# Nanobody substitutions against a Sutterella DUF4878 protein

The target is a DUF4878 domain-containing protein from Sutterella.

Target sequence: MINRRRFIQASALLIAGTSTLALTGCGSPKTPEDVACAFVRALYRGDAAEATKFFHVPADAKGAEVKIAEAKISESAAQAKDSASKQGGLRDVSIMEPVAKEAIEAGKCRARVKVAFGNGSSKVETAQLIKTEKGWLVTFGL

Starting nanobody, numbered sequentially: DVQLQESGGGLVQAGGSLRLSCAASGSLRNFLYVGWWRQAPGKEREFVARIAIGVPPVLADSVKGRFTISIDSAENTLALQMNRLKPEDTAVYYCFAYGSEKYWGQGTQVTVSS

The predicted pose of the binder on its target:
């Protein structure tokens, strides 16, 4: 499996709500858990444009740096979609456990996301997130 | 919290070689890019080299042809191979990672004697 933790390296959106409890579905992406799930789901659907909405690129990033980020997201999405196709398609994306309160208060966290496939297999992706003025977003290395 | 730790610095005679390494607390693939900067006494910190997975490396003109930057994915380490060292290469060398923010190591001293 090639695309495990690398899927976490791309950008988009949003702020904390409460979606913890394992309602599992990733609703409107406000909490770090919801954003992580939305990002990982977009990657596994091969939807780089959607995944980009949940990813943070630093404000001082220049055009070349933005292009590197976009290329990483596109590659990750293509690889994730291919991986899901080989395993019976994407079935579900859910949080493994709630993000620790201390990490949420610190504005920087890691979220573990379970990806379940149609053939019954699964894998865990780890997303790294930072709280921004626009809410929680997946980011490059914390 | 990103932690970067340099190693491999030391004293070497002009014309010699050193290999610097940088270990990171997170996967190097997760950064936008990683690289090396250096600071000579009394000077501002200056760019040396950068690399990102899947992107050709970039080196400063002053070190092109002498230095090589690489990532060892299996060991999760960033390396700088420095050949044909000159006294002008004497500096503290810093590992750099551009992730959610710009992260710096503590630096390793390289001293090139005549």
């Amino acid at each position: 499996m090639i695309n495990r933790r690398r899927f976490i390296q791309a950008s988009a959106l949003l702020i904390a709500g409460t979606s913890t409890l394992a309602l599992t579905g990733c609703g409107s992406p406000k909490t770090p858990e919801d954003v992580a799930c939305a990002f990982v789901r977009a990657l596994y659907r091969g939807d780089a444009a959607e995944a980009t909405k949940f990813f943070h690129v630093p404000a001082d990033a220049k055009g070349a740096e933005v292009k590197i980020a976009e290329a990483k997201i596109s590659e990750s999405a293509a690889q994730a979609k291919d991986s899901a196709s080989k395993q019976g398609g994407l079935r579900d994306v859910s949080i493994m456990e709630p993000v620790a309160k201390e990490a949420i208060e610190a504005g920087k966290c890691r979220a573990r996301v379970k990806v379940a496939f149609g053939n019954g297999s699964s894998k865990v992706e780890t997303a790294q997130l930072i709280k921004t003025e626009k809410g929680w977003l997946v980011t490059f290395g914390l | 919290d990103v932690q970067l730790q340099e190693s491999g610095g030391g004293l070497v005679q002009a014309g010699g070689s050193l290999r610097l390494s940088c270990a990171a607390s997170g996967s190097l693939r997760n950064f936008l890019y990683v690289g090396w900067w250096r600071q000579a006494p009394g000077k501002e910190r200056e760019f040396v080299a950068r690399i990102a997975i899947g992107v050709p490396p970039v080196l400063a003109d002053s070190v092109k042809g002498r230095f090589t930057i690489s990532i060892d994915s299996a060991e999760n380490t960033l390396a700088l191979q420095m050949n044909r060292l000159k006294p002008e290469d004497t500096a503290v060398y810093y590992c750099f990672a551009y992730g959610s923010e710009k992260y710096w190591g503590q630096g390793t001293q390289v001293t090139v004697s005549s």

All structures here are computed models, so every effect on binding is a prediction rather than a measurement.

## E to D at position 101

In CDR3, the binder's E101 forms a salt bridge with target K108. The mutant scores level with the starting design, which remains the reference. The shorter D101 makes no steady target contact, suggesting that the bridge contributes little.

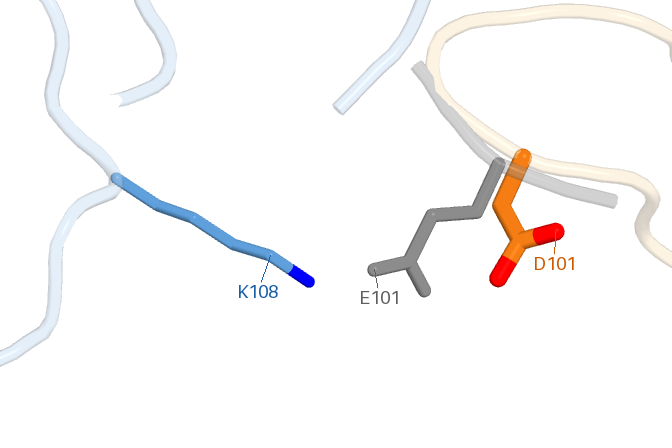
E to D at position 101 near target K108, with the old side chain gray, the new one orange and target residues blue. Here and below, any dashes link polar atoms that lie close in one sampled model; a bond that most other predictions lack is treated as absent in the text.

## G to A at position 54

The binder's G54, in CDR2, has no lasting contact with the target. Alanine is expected to enhance affinity, and this mutant becomes the reference.

A54 packs against A71 and E75 on a target helix. Binder F31 gains a backbone hydrogen bond to target K72, and binder Y98 bonds to the backbone of target A61, while binder S100 loses its packing on target T139 and its backbone bond with F140. The added methyl group probably helps seat CDR2 against the helix.

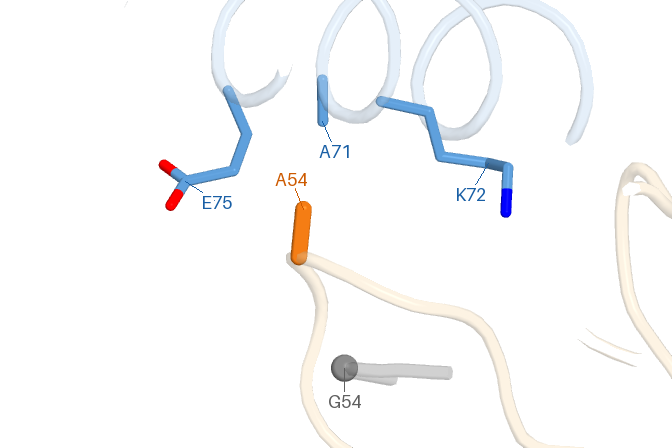
G to A at position 54, with target A71, K72 and E75.

## I to E at position 53

Next door, binder I53 only grazes target K72. The glutamate mutant scores above the reference and replaces it.

E53 itself just brushes target K72 and E75. However, binder L32 gains a backbone hydrogen bond to K72, A54 now packs against that lysine, and binder S100 recovers its backbone bond with target F140. A negative charge near K72 may help settle the loops, though no steady salt bridge appears.

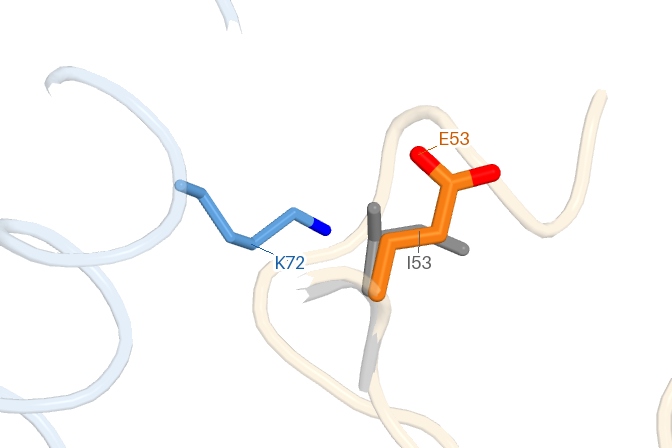
I to E at position 53, with target K72.

## E to D at position 101, revisited

With A54 and E53 in place, binder E101 still pairs with target K108. Aspartate leaves the score essentially unchanged and is not kept. The salt bridge disappears again, so it seems dispensable in this background too.

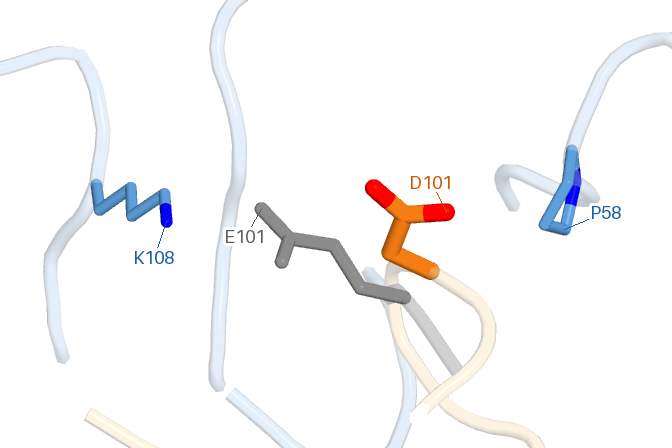
E to D at position 101, with target P58 and K108.

## L to H at position 32

In CDR1, binder L32 packs among target E65, I68, A69 and F140, and its backbone hydrogen-bonds to K72. The histidine mutant scores far below the reference.

H32 keeps F140 but trades the helix contacts for target F55, V57 and P58, while binder Y98 gains packing on target A61. A flat, polar ring probably fits poorly in the largely hydrophobic space that leucine fills.

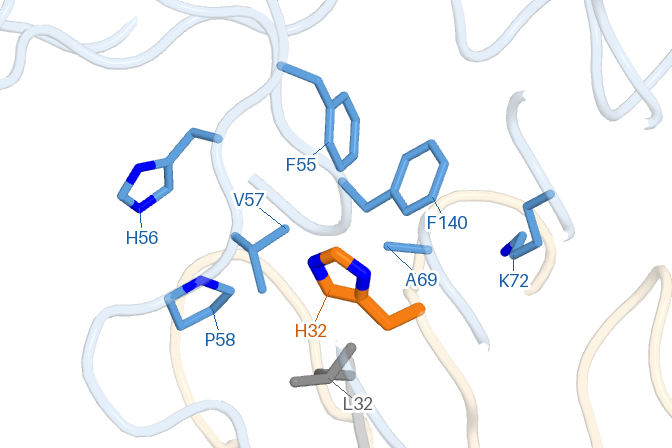
L to H at position 32, with target F55, V57, P58, A69, K72 and F140.

## K to G at position 102

The binder's K102, in CDR3, makes a salt bridge with D60 on a target loop. Glycine is expected to reduce affinity, so the reference stands. G102 has no steady target contact. The cost could come from losing that contact, from a more flexible CDR3, or from both.

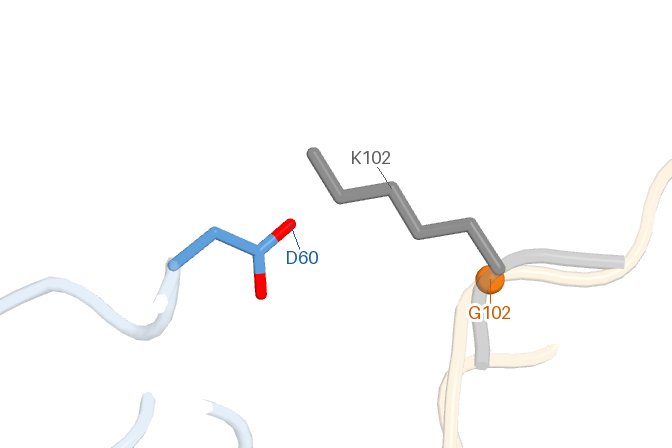
K to G at position 102, with target D60.

## R to Q at position 29

Binder R29, in CDR1, has only a glancing contact with target K72. This mutant scores about the same as the reference and is set aside. Q29 lightly touches target R6 and K72, consistent with a peripheral position where charge matters little.

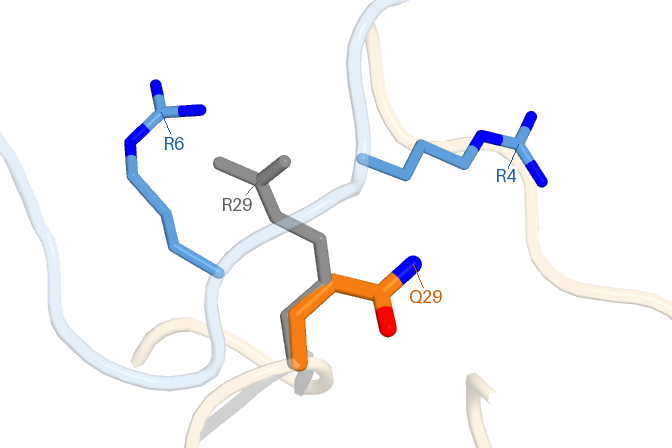
R to Q at position 29, with target R4 and R6 and the old binder laid onto the new pose.

## L to P at position 32

This substitution returns to the binder leucine lodged between the target helix and F140. Proline is expected to reduce affinity sharply, and the mutant has no reliable modeled pose. Its ring restricts the backbone and lacks leucine's reach, so it may both distort CDR1 and underfill the site.

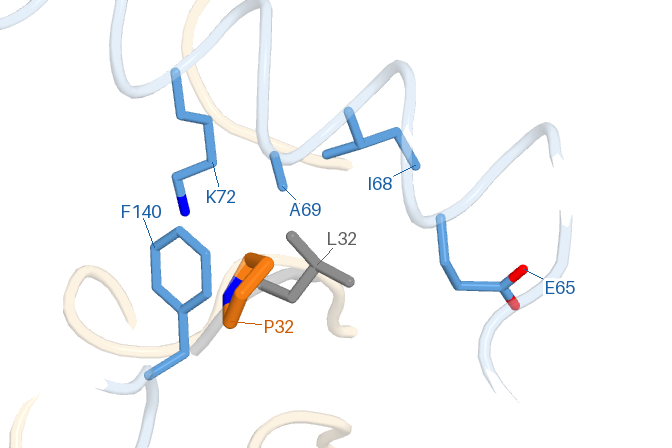
L to P at position 32, laid onto the earlier design's pose, with target E65, I68, A69, K72 and F140.

## L to V at position 32

Valine is one carbon smaller than the binder's L32, which contacts target E65, I68, A69 and F140. The mutant scores on a par with the reference, and leucine stays. V32 packs against the same residues, though without the backbone bond to target K72. Preserving aliphatic packing appears to be enough.

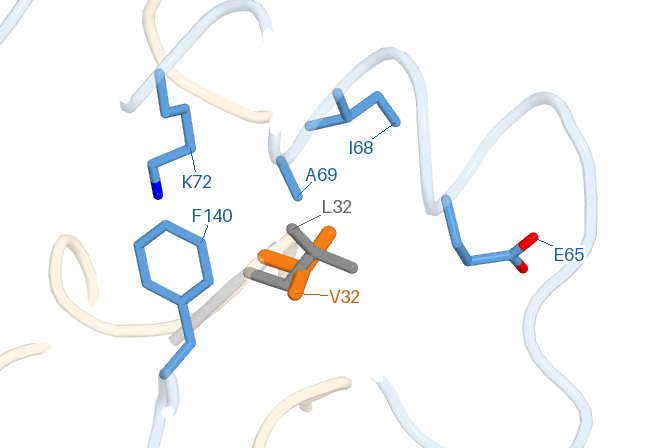
L to V at position 32, with target E65, I68, A69, K72 and F140.

## Y to D at position 98

In CDR3, binder Y98 lies against target P58 and E65 and hydrogen-bonds to D60. With aspartate, the score falls far below the reference, and the complex cannot be modeled with confidence. The substitution removes the aromatic ring and would put a negative charge near acidic D60 and E65, either of which could explain the drop.

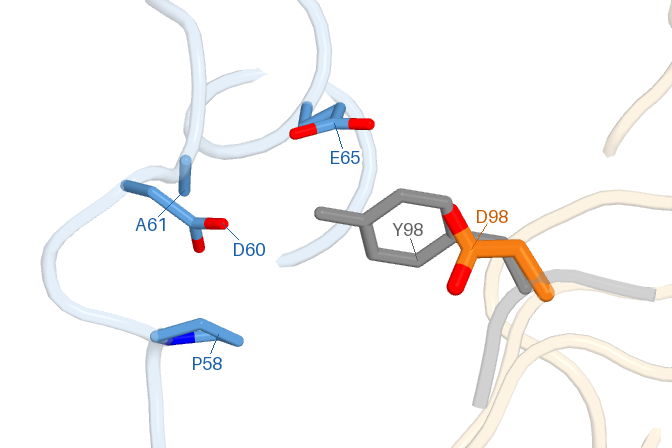
Y to D at position 98, with target P58, D60, A61 and E65.

## L to E at position 32

Binder L32 sits against the nonpolar I68, A69 and F140 of the target, and also against E65. A large reduction in affinity is expected from glutamate, and no dependable pose emerges. Burying a carboxylate among hydrophobic groups and beside another acid is probably costly.

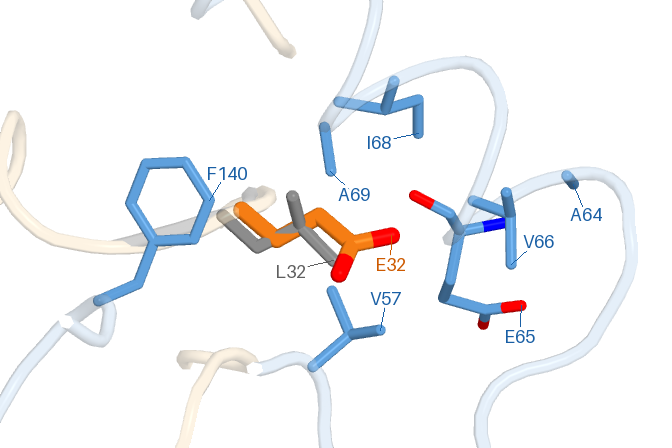
L to E at position 32, laid onto the earlier design's pose, with target residues including E65, I68, A69 and F140.

## K to N at position 102

Here a neutral amide replaces the binder lysine that pairs with target D60. The mutant scores above the reference and is carried forward.

N102 only skims D60. Elsewhere, binder N30 gains packing and a backbone hydrogen bond with target Q128, and binder Y98 packs against D60, while binder Y33 loses its hydrogen bond to target E65. The salt bridge thus looks unnecessary. Asparagine may allow a better overall fit, whereas glycine may leave the loop too loose.

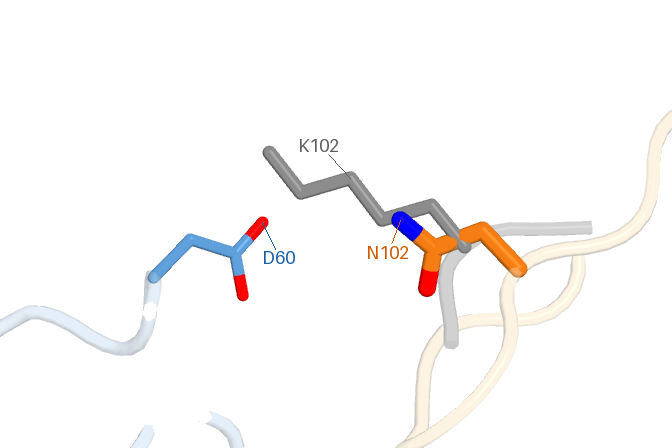
K to N at position 102, with target D60.

## S to Y at position 100

In CDR3, binder S100 hydrogen-bonds to target T139 and pairs backbone to backbone with F140 and G141. Tyrosine is expected to leave affinity about the same and is not adopted.

Y100 packs against target H56, I130, T139 and L142 and keeps the backbone bond with F140. The hydrogen bonds to T139 and G141 go, as does the one from binder N30 to target Q128. New packing and lost bonds may roughly cancel.

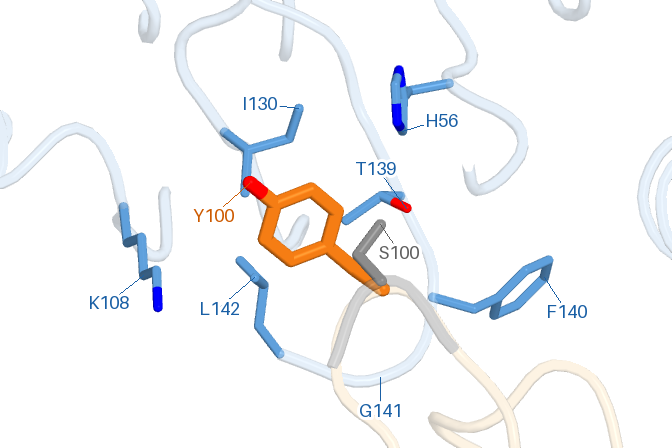
S to Y at position 100, with target residues including H56, I130, T139, F140, G141 and L142.

## Y to F at position 103

Binder Y103, in CDR3, makes only faint contact with target G141 and L142. The mutant scores much like the reference, which is retained. F103 has no steady target contact, and the lost hydroxyl seems to matter little.

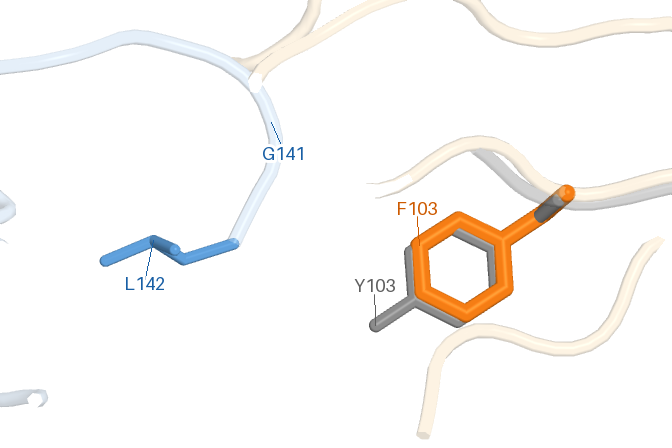
Y to F at position 103, with target G141 and L142.

## G to W at position 99

In CDR3, binder G99 lightly touches target P58, F140 and G141. The tryptophan mutant scores far below the reference and yields no trustworthy pose. There is probably no room for an indole ring where this loop runs so close to the target.

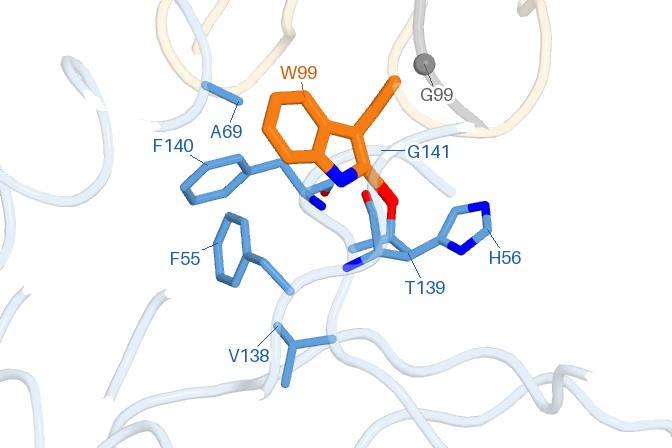
G to W at position 99, with target residues including F55, H56, F140 and G141.

## L to F at position 32

Phenylalanine puts an aromatic ring where binder L32 meets target E65, I68, A69 and F140. It is expected to reduce affinity greatly, and the pose becomes uncertain. Since valine is tolerated and histidine is not, the site seems to need a compact aliphatic shape as well as hydrophobicity.

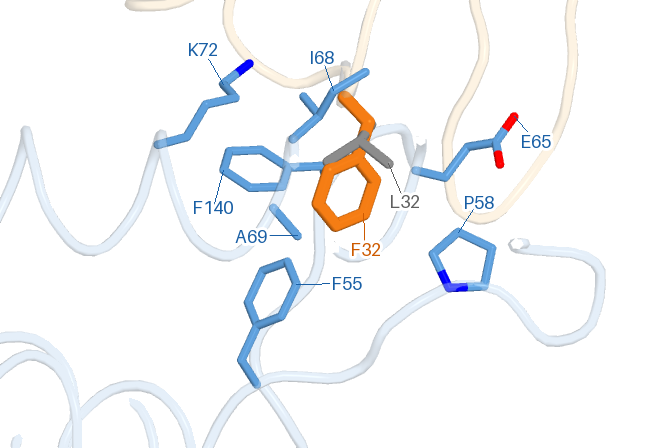
L to F at position 32, laid onto the earlier design's pose, with target residues including E65, I68, A69 and F140.

## Final design and target preferences

The best design combines I to E at position 53, G to A at position 54 and K to N at position 102. It scores far above the starting nanobody, with a confidently predicted interface.

Final sequence: DVQLQESGGGLVQAGGSLRLSCAASGSLRNFLYVGWWRQAPGKEREFVARIAEAVPPVLADSVKGRFTISIDSAENTLALQMNRLKPEDTAVYYCFAYGSENYWGQGTQVTVSS

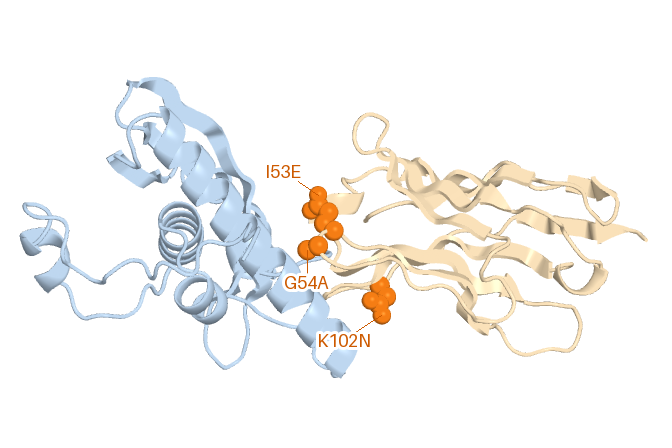
The whole final complex, with the target pale blue, the binder pale orange and side chains that differ from the start as orange spheres.

The predictions favor a binder that engages both the target helix around I68 and the neighboring loops. Binder position 32 needs a compact aliphatic side chain, leucine or valine, against target I68, A69 and F140. Tyrosine suits position 98, packing on target P58, D60 and E65 and hydrogen-bonding to D60 and A61. Binder N30, S100 and E101 pair with the backbone at target G141, with glycine at 99 probably allowing the close approach.

In CDR2, the models prefer alanine at 54 against target A71, K72 and E75, with glutamate beside it at 53. At 102, asparagine is favored over lysine, and neither starting salt bridge appears essential. Positions 29, 100, 101 and 103 tolerate the substitutions tried, without gain. The changes to avoid are aromatic rings, proline or glutamate at 32, aspartate at 98, tryptophan at 99 and glycine at 102.